# A nanobody against dihydroxy-acid dehydratase

Our target is dihydroxy-acid dehydratase from Bacteroidota, an enzyme of branched-chain amino acid synthesis, and the chain we have may be just one domain of it.

Here is the target: MADIKKGTVIRGLKNANLKPFSSEEVDQHGRLLDASVNSIEGSNNIAAIMVGMAPAMHAYGTRTSTAEKIIQKGGRVLKAPIPGNPNHCLISGLELKDANNLFS

And here is the starting nanobody: EVQLVESGGGVVQPGGSLRLSCVASRIISGLNTMAWYRQTPGNQRDWLATIRPGDRILYADSVKGRFTVSRDNAKNTVYLQMNSLRPEDTALYYCRDANYDYWGQGTLVTVSS

Modelled complex:
């Protein structure tokens, strides 16, 4: 899987919780492991990035950050296209607290 | 909609083996990232293993060398082979599709002498 190195990263809010990421989306060290986001390398075009994001995935809105900020905090954004969502990515490596702060 | 159903849990002696299955209600592609977790009462689910596209596999330190994740895309199934089981492996085991954040209902594994 290839990394996204630059651009806007969008996390959909699937429920009424205010925190974008759950404590059950982490590895043995409390760092995010394969949490769903959308991104296009080098793009800040929110509408284009959200193409293919299922309505249920952002029923309660979205939160944004950037690949640059995620990488600076030790995270990665990996391309993981799925049927119907070519812009799907998986974010890993961020401590849960940093992830929720960066996507506030 | 995708439903995940885990099976293969049961009671086994320490040192024994079990093979868990996770069957999806629709075709899961080899592009899906699938994972196994387990949960003991009063605790959050703990990550155990992940299989990513291209069969890139990650394991938690506690199970590395003892557990093996694999998949059969023709059967819409992910497996967890558990060997050298220990009493501390007693838990409810869950399958997760990380792309959609879908979870199964779990299958119980009890390791007791």
């Amino acid at each position: 899987m290839a990394d996204i190195k630059k651009g806007t990263v969008i996390r959909g809010l699937k429920n009424a919780n205010l925190k974008p990421f759950s404590s059950e989306e982490v590895d043995q060290h409390g760092r995010l492991l394969d949490a769903s986001v959308n991104s296009i390398e080098g793009s800040n075009n929110i509408a284009a990035i959200m193409v293919g994001m299922a309505p249920a995935m952002h029923a309660y809105g979205t939160r944004t950050s950037t690949a640059e900020k995620i990488i600076q905090k030790g995270g990665r954004v990996l391309k993981a296209p799925i049927p119907g969502n070519p812009n799907h990515c998986l974010i890993s490596g961020l401590e849960l607290k940093d992830a929720n702060n960066l996507f506030s | 909609e995708v439903q995940l159903v885990e099976s293969g849990g049961g009671v086994v002696q320490p040192g024994g083996s079990l093979r868990l299955s996770c069957v999806a209600s629709r075709i899961i592609s080899g592009l899906n990232t699938m994972a196994w977790y387990r949960q003991t009462p009063g605790n959050q689910r703990d990550w155990l293993a992940t299989i990513r596209p291209g069969d890139r596999i990650l394991y938690a330190d506690s199970v590395k060398g003892r557990f093996t994740v694999s998949r059969d895309n023709a059967k819409n199934t992910v497996y967890l082979q558990m060997n050298s089981l220990r009493p501390e492996d007693t838990a409810l085991y869950y399958c997760r599709d990380a792309n959609y954040d879908y979870w199964g209902q779990g299958t119980l594994v009890t390791v007791s002498s």

We number sequentially along each chain, without an antibody numbering scheme. Every structure and outcome you will meet is a computer prediction, with nothing measured.

The site is mostly strands and loops. The target's acidic loop, around E24 and E25, faces the binder's framework and the base of CDR3. Its strand carrying L33, D34 and S36 meets all three CDRs, and its I82 and H88 receive the tip of CDR3. Each trial modifies the best design so far, which we call the parent sequence.

## CDR2 and the L33–D34 strand

We begin with T50R. The binder's T50, in CDR2, only grazes the target's L33 and D34. Engineered into the parent sequence, the replacement is predicted to loosen binding. The arginine packs on L33, but the binder's T33 loses the target's L90. Perhaps so long a side chain disturbs the neighboring fit.

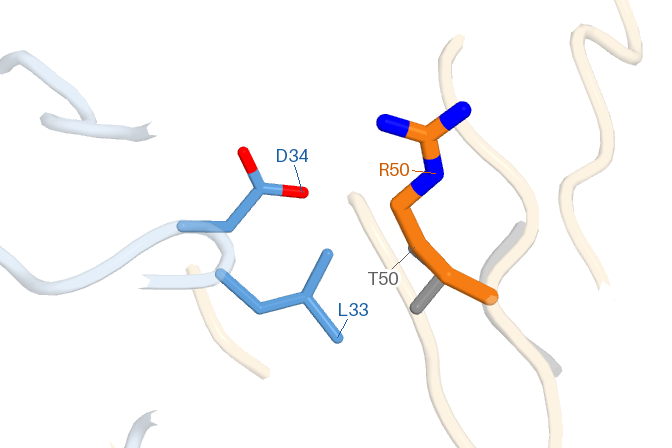
T50R beside the target's L33 and D34, with the old side chain gray, the new one orange and target residues blue. Here and below, any dashes link polar atoms that lie close in one sampled model; the text counts only contacts that most of the models share.

Next is P53V, where the CDR2 proline rests on the target's M1. The predicted effect on binding is unfavorable. Valine hardly reaches M1, and the binder's T33 again leaves L90. Proline's rigid ring may hold the loop in a useful shape.

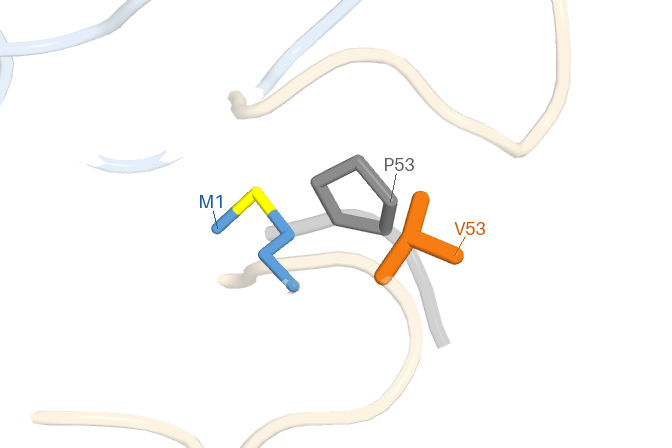
P53V with the target's M1.

Now we pair T50M, at that lightly touching threonine, with Y100F, at a CDR3 tyrosine lying against the target's I82. Swap these in and the modelled binder ends up much weaker. No reliable pose emerges, so we cannot separate the added bulk at 50 from the missing hydroxyl at 100.

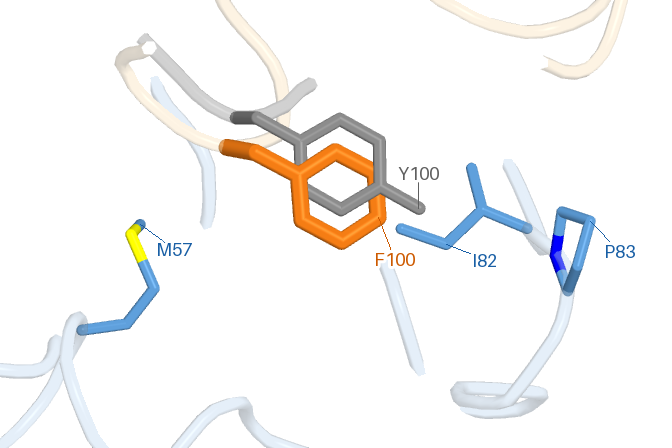
Y100F near the target's M57, I82 and P83.

T50G removes the side chain that brushes the target's L33 and D34. This binder is expected to engage the target less tightly than the parent sequence does. Glycine makes no lasting contact, although the binder's Y37 gains a hydrogen bond to the target's E24 backbone. With arginine also costly, position 50 seems to want a small side chain.

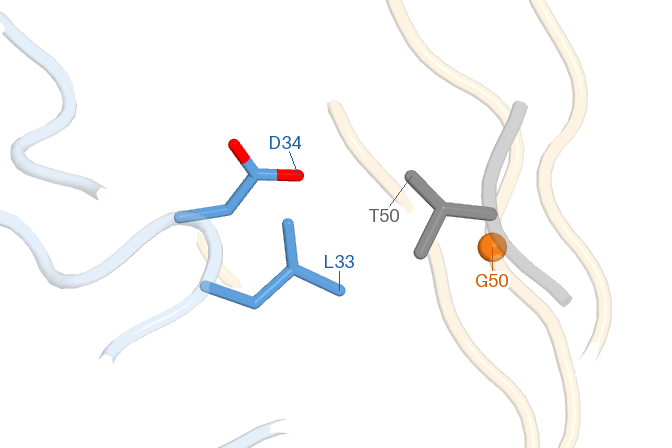
T50G beside the target's L33 and D34.

## CDR3 and its neighbors

We turn to A98F with N99T. Both original residues hydrogen-bond through their backbones to the target's S36, and N99 also bonds to its H88 and packs on I82 and H88. The computed result is a large loss of binding, with no dependable pose. Either replacement could upset this closely fitted stretch.

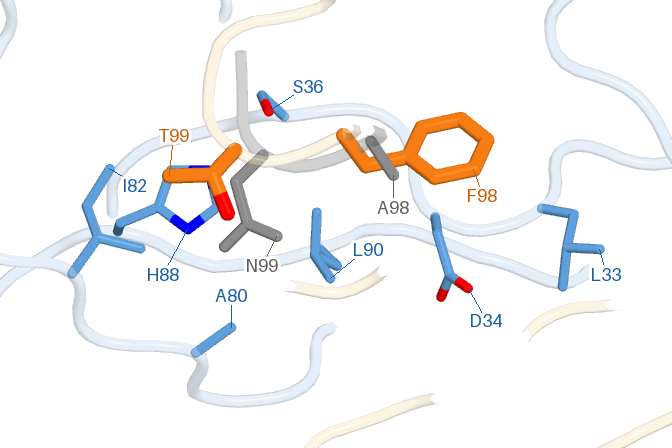
A98F and N99T, laid onto the earlier design's pose, with the target's L33, D34, S36, I82 and H88.

N99L changes only the asparagine, with its bonds to the target's S36 and H88. This variant is predicted to be a far weaker binder. Leucine packs on the target's I82, H88 and L90, but both backbone hydrogen bonds vanish, as does the one from the binder's R45 to the target's E24. Leucine is close to asparagine in size, so polarity and backbone shape probably matter more here than greasy contact.

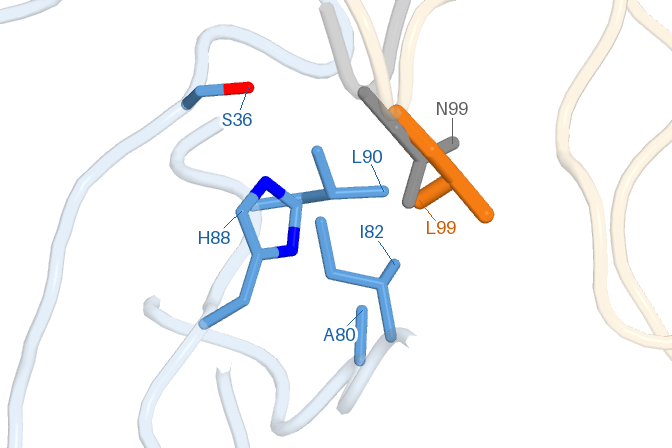
N99L among the target's S36, A80, I82, H88 and L90.

D101T replaces an aspartate that forms a salt bridge with the target's K14 while sitting near its like-charged E25. The replacement loosens predicted binding. Threonine only skims the target's K14, E25 and M57, and around its E24 the binder's Y37 and W103 gain contacts while R45 loses some. The salt bridge apparently outweighs any relief from repulsion.

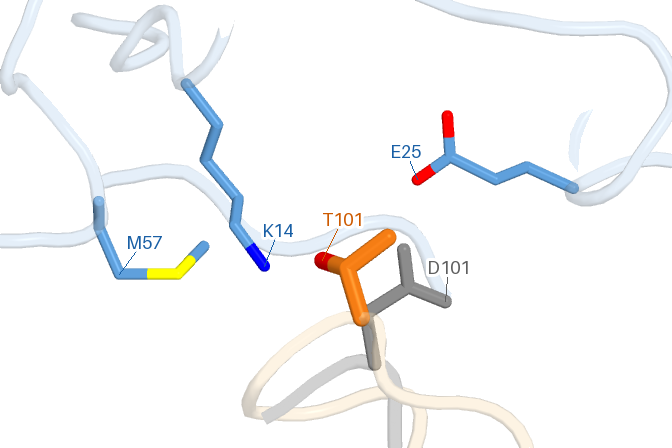
D101T with the target's K14, E25 and M57.

The next trial combines N32Y in CDR1 and I57T in CDR2, neither position in steady contact, with N99Y at the asparagine bonded to the target's S36 and H88. The computed effect on binding is unfavorable. Both tyrosines pack on the target's I82, and Y99 also on H88, but position 99 loses its hydrogen bonds. That loss is a plausible cause, though the replacements are not separated.

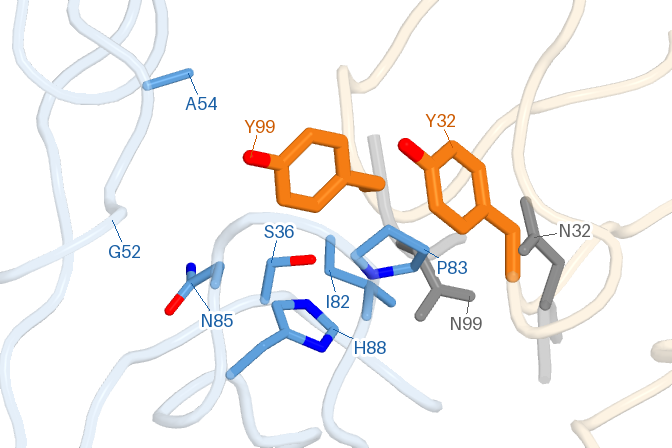
N32Y and N99Y near the target's S36, I82, P83 and H88.

R96K alters the base of CDR3, where arginine forms a salt bridge with the target's E25. Swap in lysine and the binder ends up stronger in the prediction, so this becomes the parent sequence. Yet lysine scarcely meets E25, the binder's R52 leaves the target's M1, and N99 loses its bond to the target's S36. The contacts do not explain this gain.

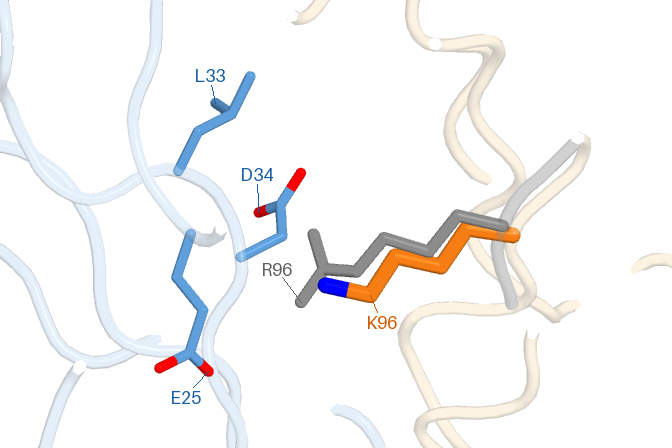
R96K with the target's E25, L33 and D34.

Now take A98K with D101E. The alanine's backbone bonds to the target's S36, and the aspartate pairs with its K14. The binder bearing both is predicted to engage the target more tightly, and we carry both forward. K98 hydrogen-bonds to the backbone of the target's L33 and packs on D34. E101 forms a salt bridge with the target's R11, hydrogen-bonds to K14 and S36, and packs on M57. The binder's N99 also regains its bond to S36. Longer side chains seem to reach new partners, but we cannot divide the credit.

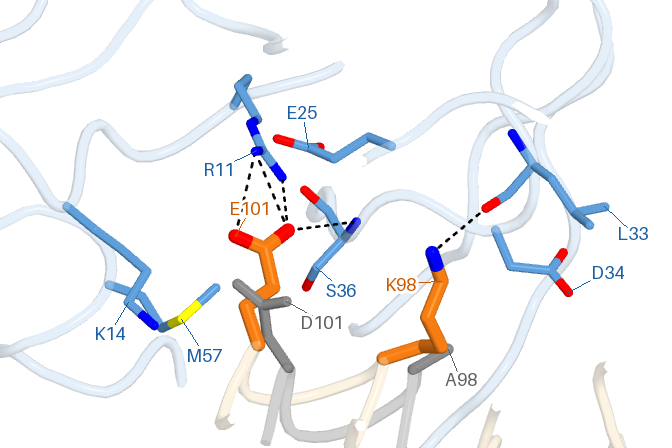
A98K and D101E with the target's R11, K14, L33, D34, S36 and M57.

## Across the CDR loops

Consider L31G, K98P and Y100F. In CDR1, L31 brushes the target's P81, I82 and P83. K98 holds the target's L33 and D34, while Y100 packs on I82 and now makes a backbone bond to K14. We see a large predicted loss of binding and no trustworthy pose. Proline removes lysine's reach and constrains the backbone, which makes it a suspect, but Y100F also appeared in the earlier trial that lost its pose.

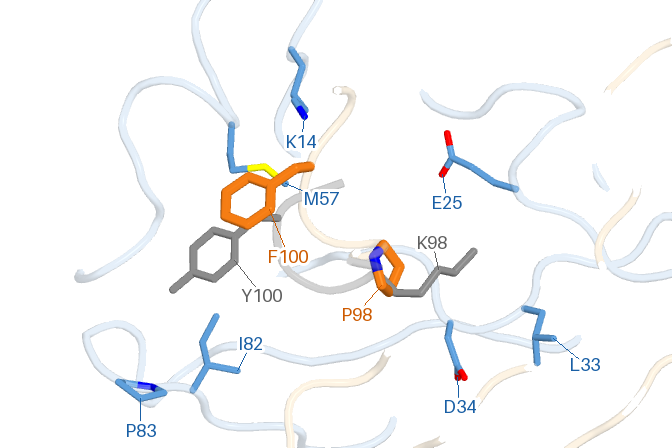
K98P and Y100F, laid onto the earlier design's pose, with the target's K14, L33, D34 and I82.

Next come S29A, at a CDR1 serine just touching the target's P83, L58E, at a CDR2 leucine packed on its L33, and Y100H, at the tyrosine contacting its K14 and I82. This variant is expected to be a much weaker binder. A29 loses contact and E58 largely leaves L33. H100 keeps I82 but drops the K14 bond, and the binder's N99 loses bonds to S36 and H88. A charge beside hydrophobic L33 and a shifted CDR3 could both contribute.

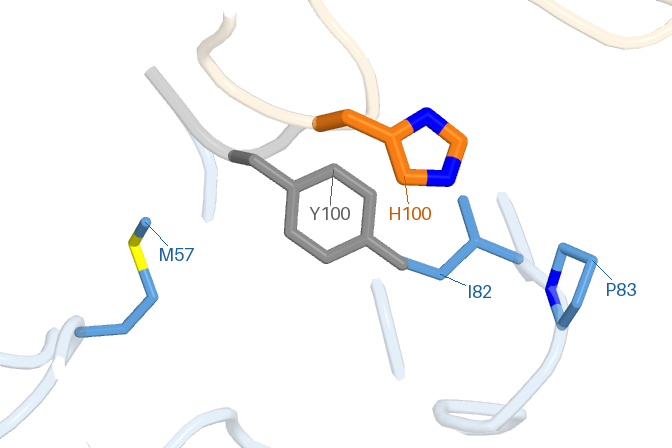
Y100H near the target's M57, I82 and P83.

T50S, R56D and I57T all lie in CDR2. T50 grazes the target's L33 and D34, and the other two have no regular partner. Together they tighten predicted binding and enter the parent sequence. Serine keeps the light touch, and D56 and T57 remain out of steady contact. The binder's S29 now packs on the target's P83, while E101 loses its contacts with S36. These contacts give no clear explanation, and no single replacement can claim the gain.

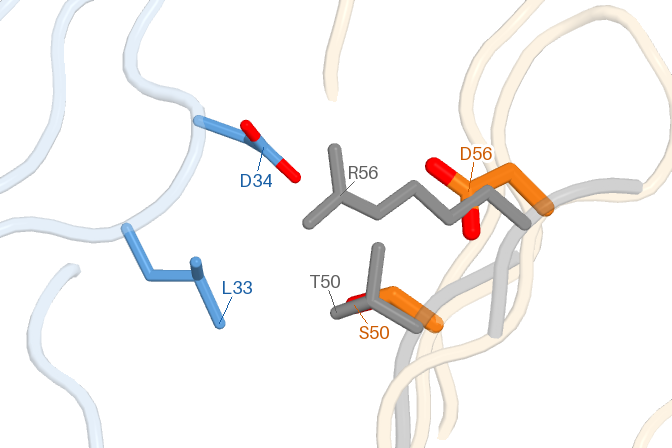
T50S and R56D, shown with the target's L33 and D34.

We then try S50H, R52K and N99Y. S50 lightly meets the target's L33 and D34, R52 packs on its M1 and pairs with D34, and N99 bonds to its S36 and H88. The predicted effect on binding is strongly unfavorable. H50 hydrogen-bonds to D34, and K52 keeps the salt bridge but loses M1. Y99 trades asparagine's bonds for new ones to the target's A54 backbone and N85. Meanwhile the binder's S29 and T33 lose their packing, so the larger rings may be displacing CDR1.

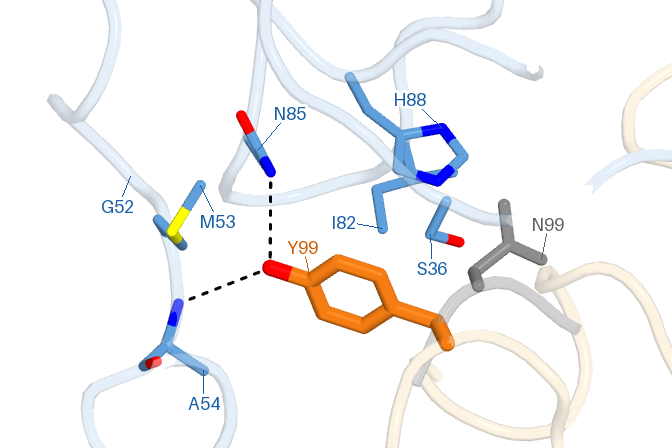
N99Y among the target's S36, A54, I82, N85 and H88.

L31K and Y100N replace the leucine skimming the target's P81 to P83 and the tyrosine contacting its K14 and I82. Swap them in and the modelled binder ends up weaker. K31 finds no steady partner, and N100 keeps I82 but loses the K14 bond. Although the binder's E101 gains a salt bridge to K14, S29 and T33 lose packing. Both replacements shed hydrophobic surface near I82, which may be the cost.

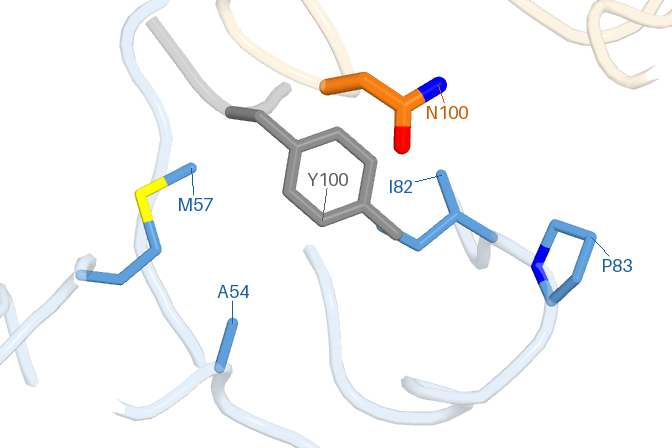
Y100N near the target's A54, M57, I82 and P83.

N99L with E101H changes the asparagine bonded to the target's S36 and H88 and the glutamate paired with its R11. This binder is predicted to engage the target far less tightly. L99 makes only glancing contacts, and H101 packs on the target's E25, giving up R11, K14 and M57. Two polar anchors disappear, and leucine was already costly alone.

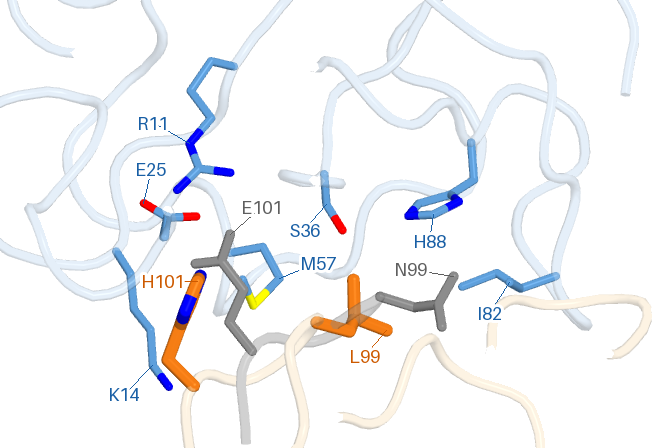
N99L and E101H with the target's R11, K14, E25, S36, I82 and H88.

## What this target wants

The best design carries T50S, R56D, I57T, R96K, A98K and D101E. It is predicted to bind far better than the start, with a confidently modelled interface.

Its sequence is: EVQLVESGGGVVQPGGSLRLSCVASRIISGLNTMAWYRQTPGNQRDWLASIRPGDDTLYADSVKGRFTVSRDNAKNTVYLQMNSLRPEDTALYYCKDKNYEYWGQGTLVTVSS

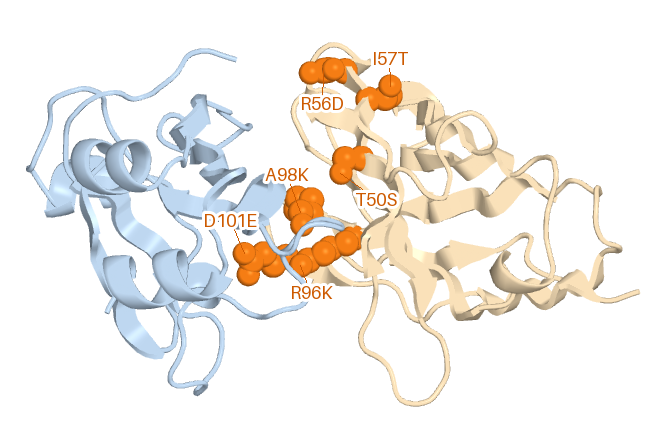
The final complex, with the target pale blue, the binder pale orange and side chains that differ from the start as orange spheres.

The predictions favor a polar CDR3 fitted closely to the target's strands. They favor asparagine at the binder's position 99, bonded to the target's S36 and H88, and an acid at 101, where glutamate reaches the target's R11. Lysine is preferred to arginine at 96, and lysine at 98 reaches the target's L33 and D34, though its benefit is seen only alongside E101. Tyrosine at 100, against the target's I82, looks worth keeping, but it is never replaced alone.

In CDR2, the predictions favor serine or threonine at 50 and proline at 53, with R52 paired to the target's D34. The binder's T33 packs on D34 and L90. Its framework residues Y37, Q44, R45 and W47 hold the target's S23, E24, D27 and L33, though no trial varies them.

The designs predicted to bind less well suggest avoiding bulk or glycine at 50, hydrophobic or aromatic side chains at 99, and loss of the acid at 101. Above all, they caution against adding packing at the expense of CDR3's hydrogen bonds.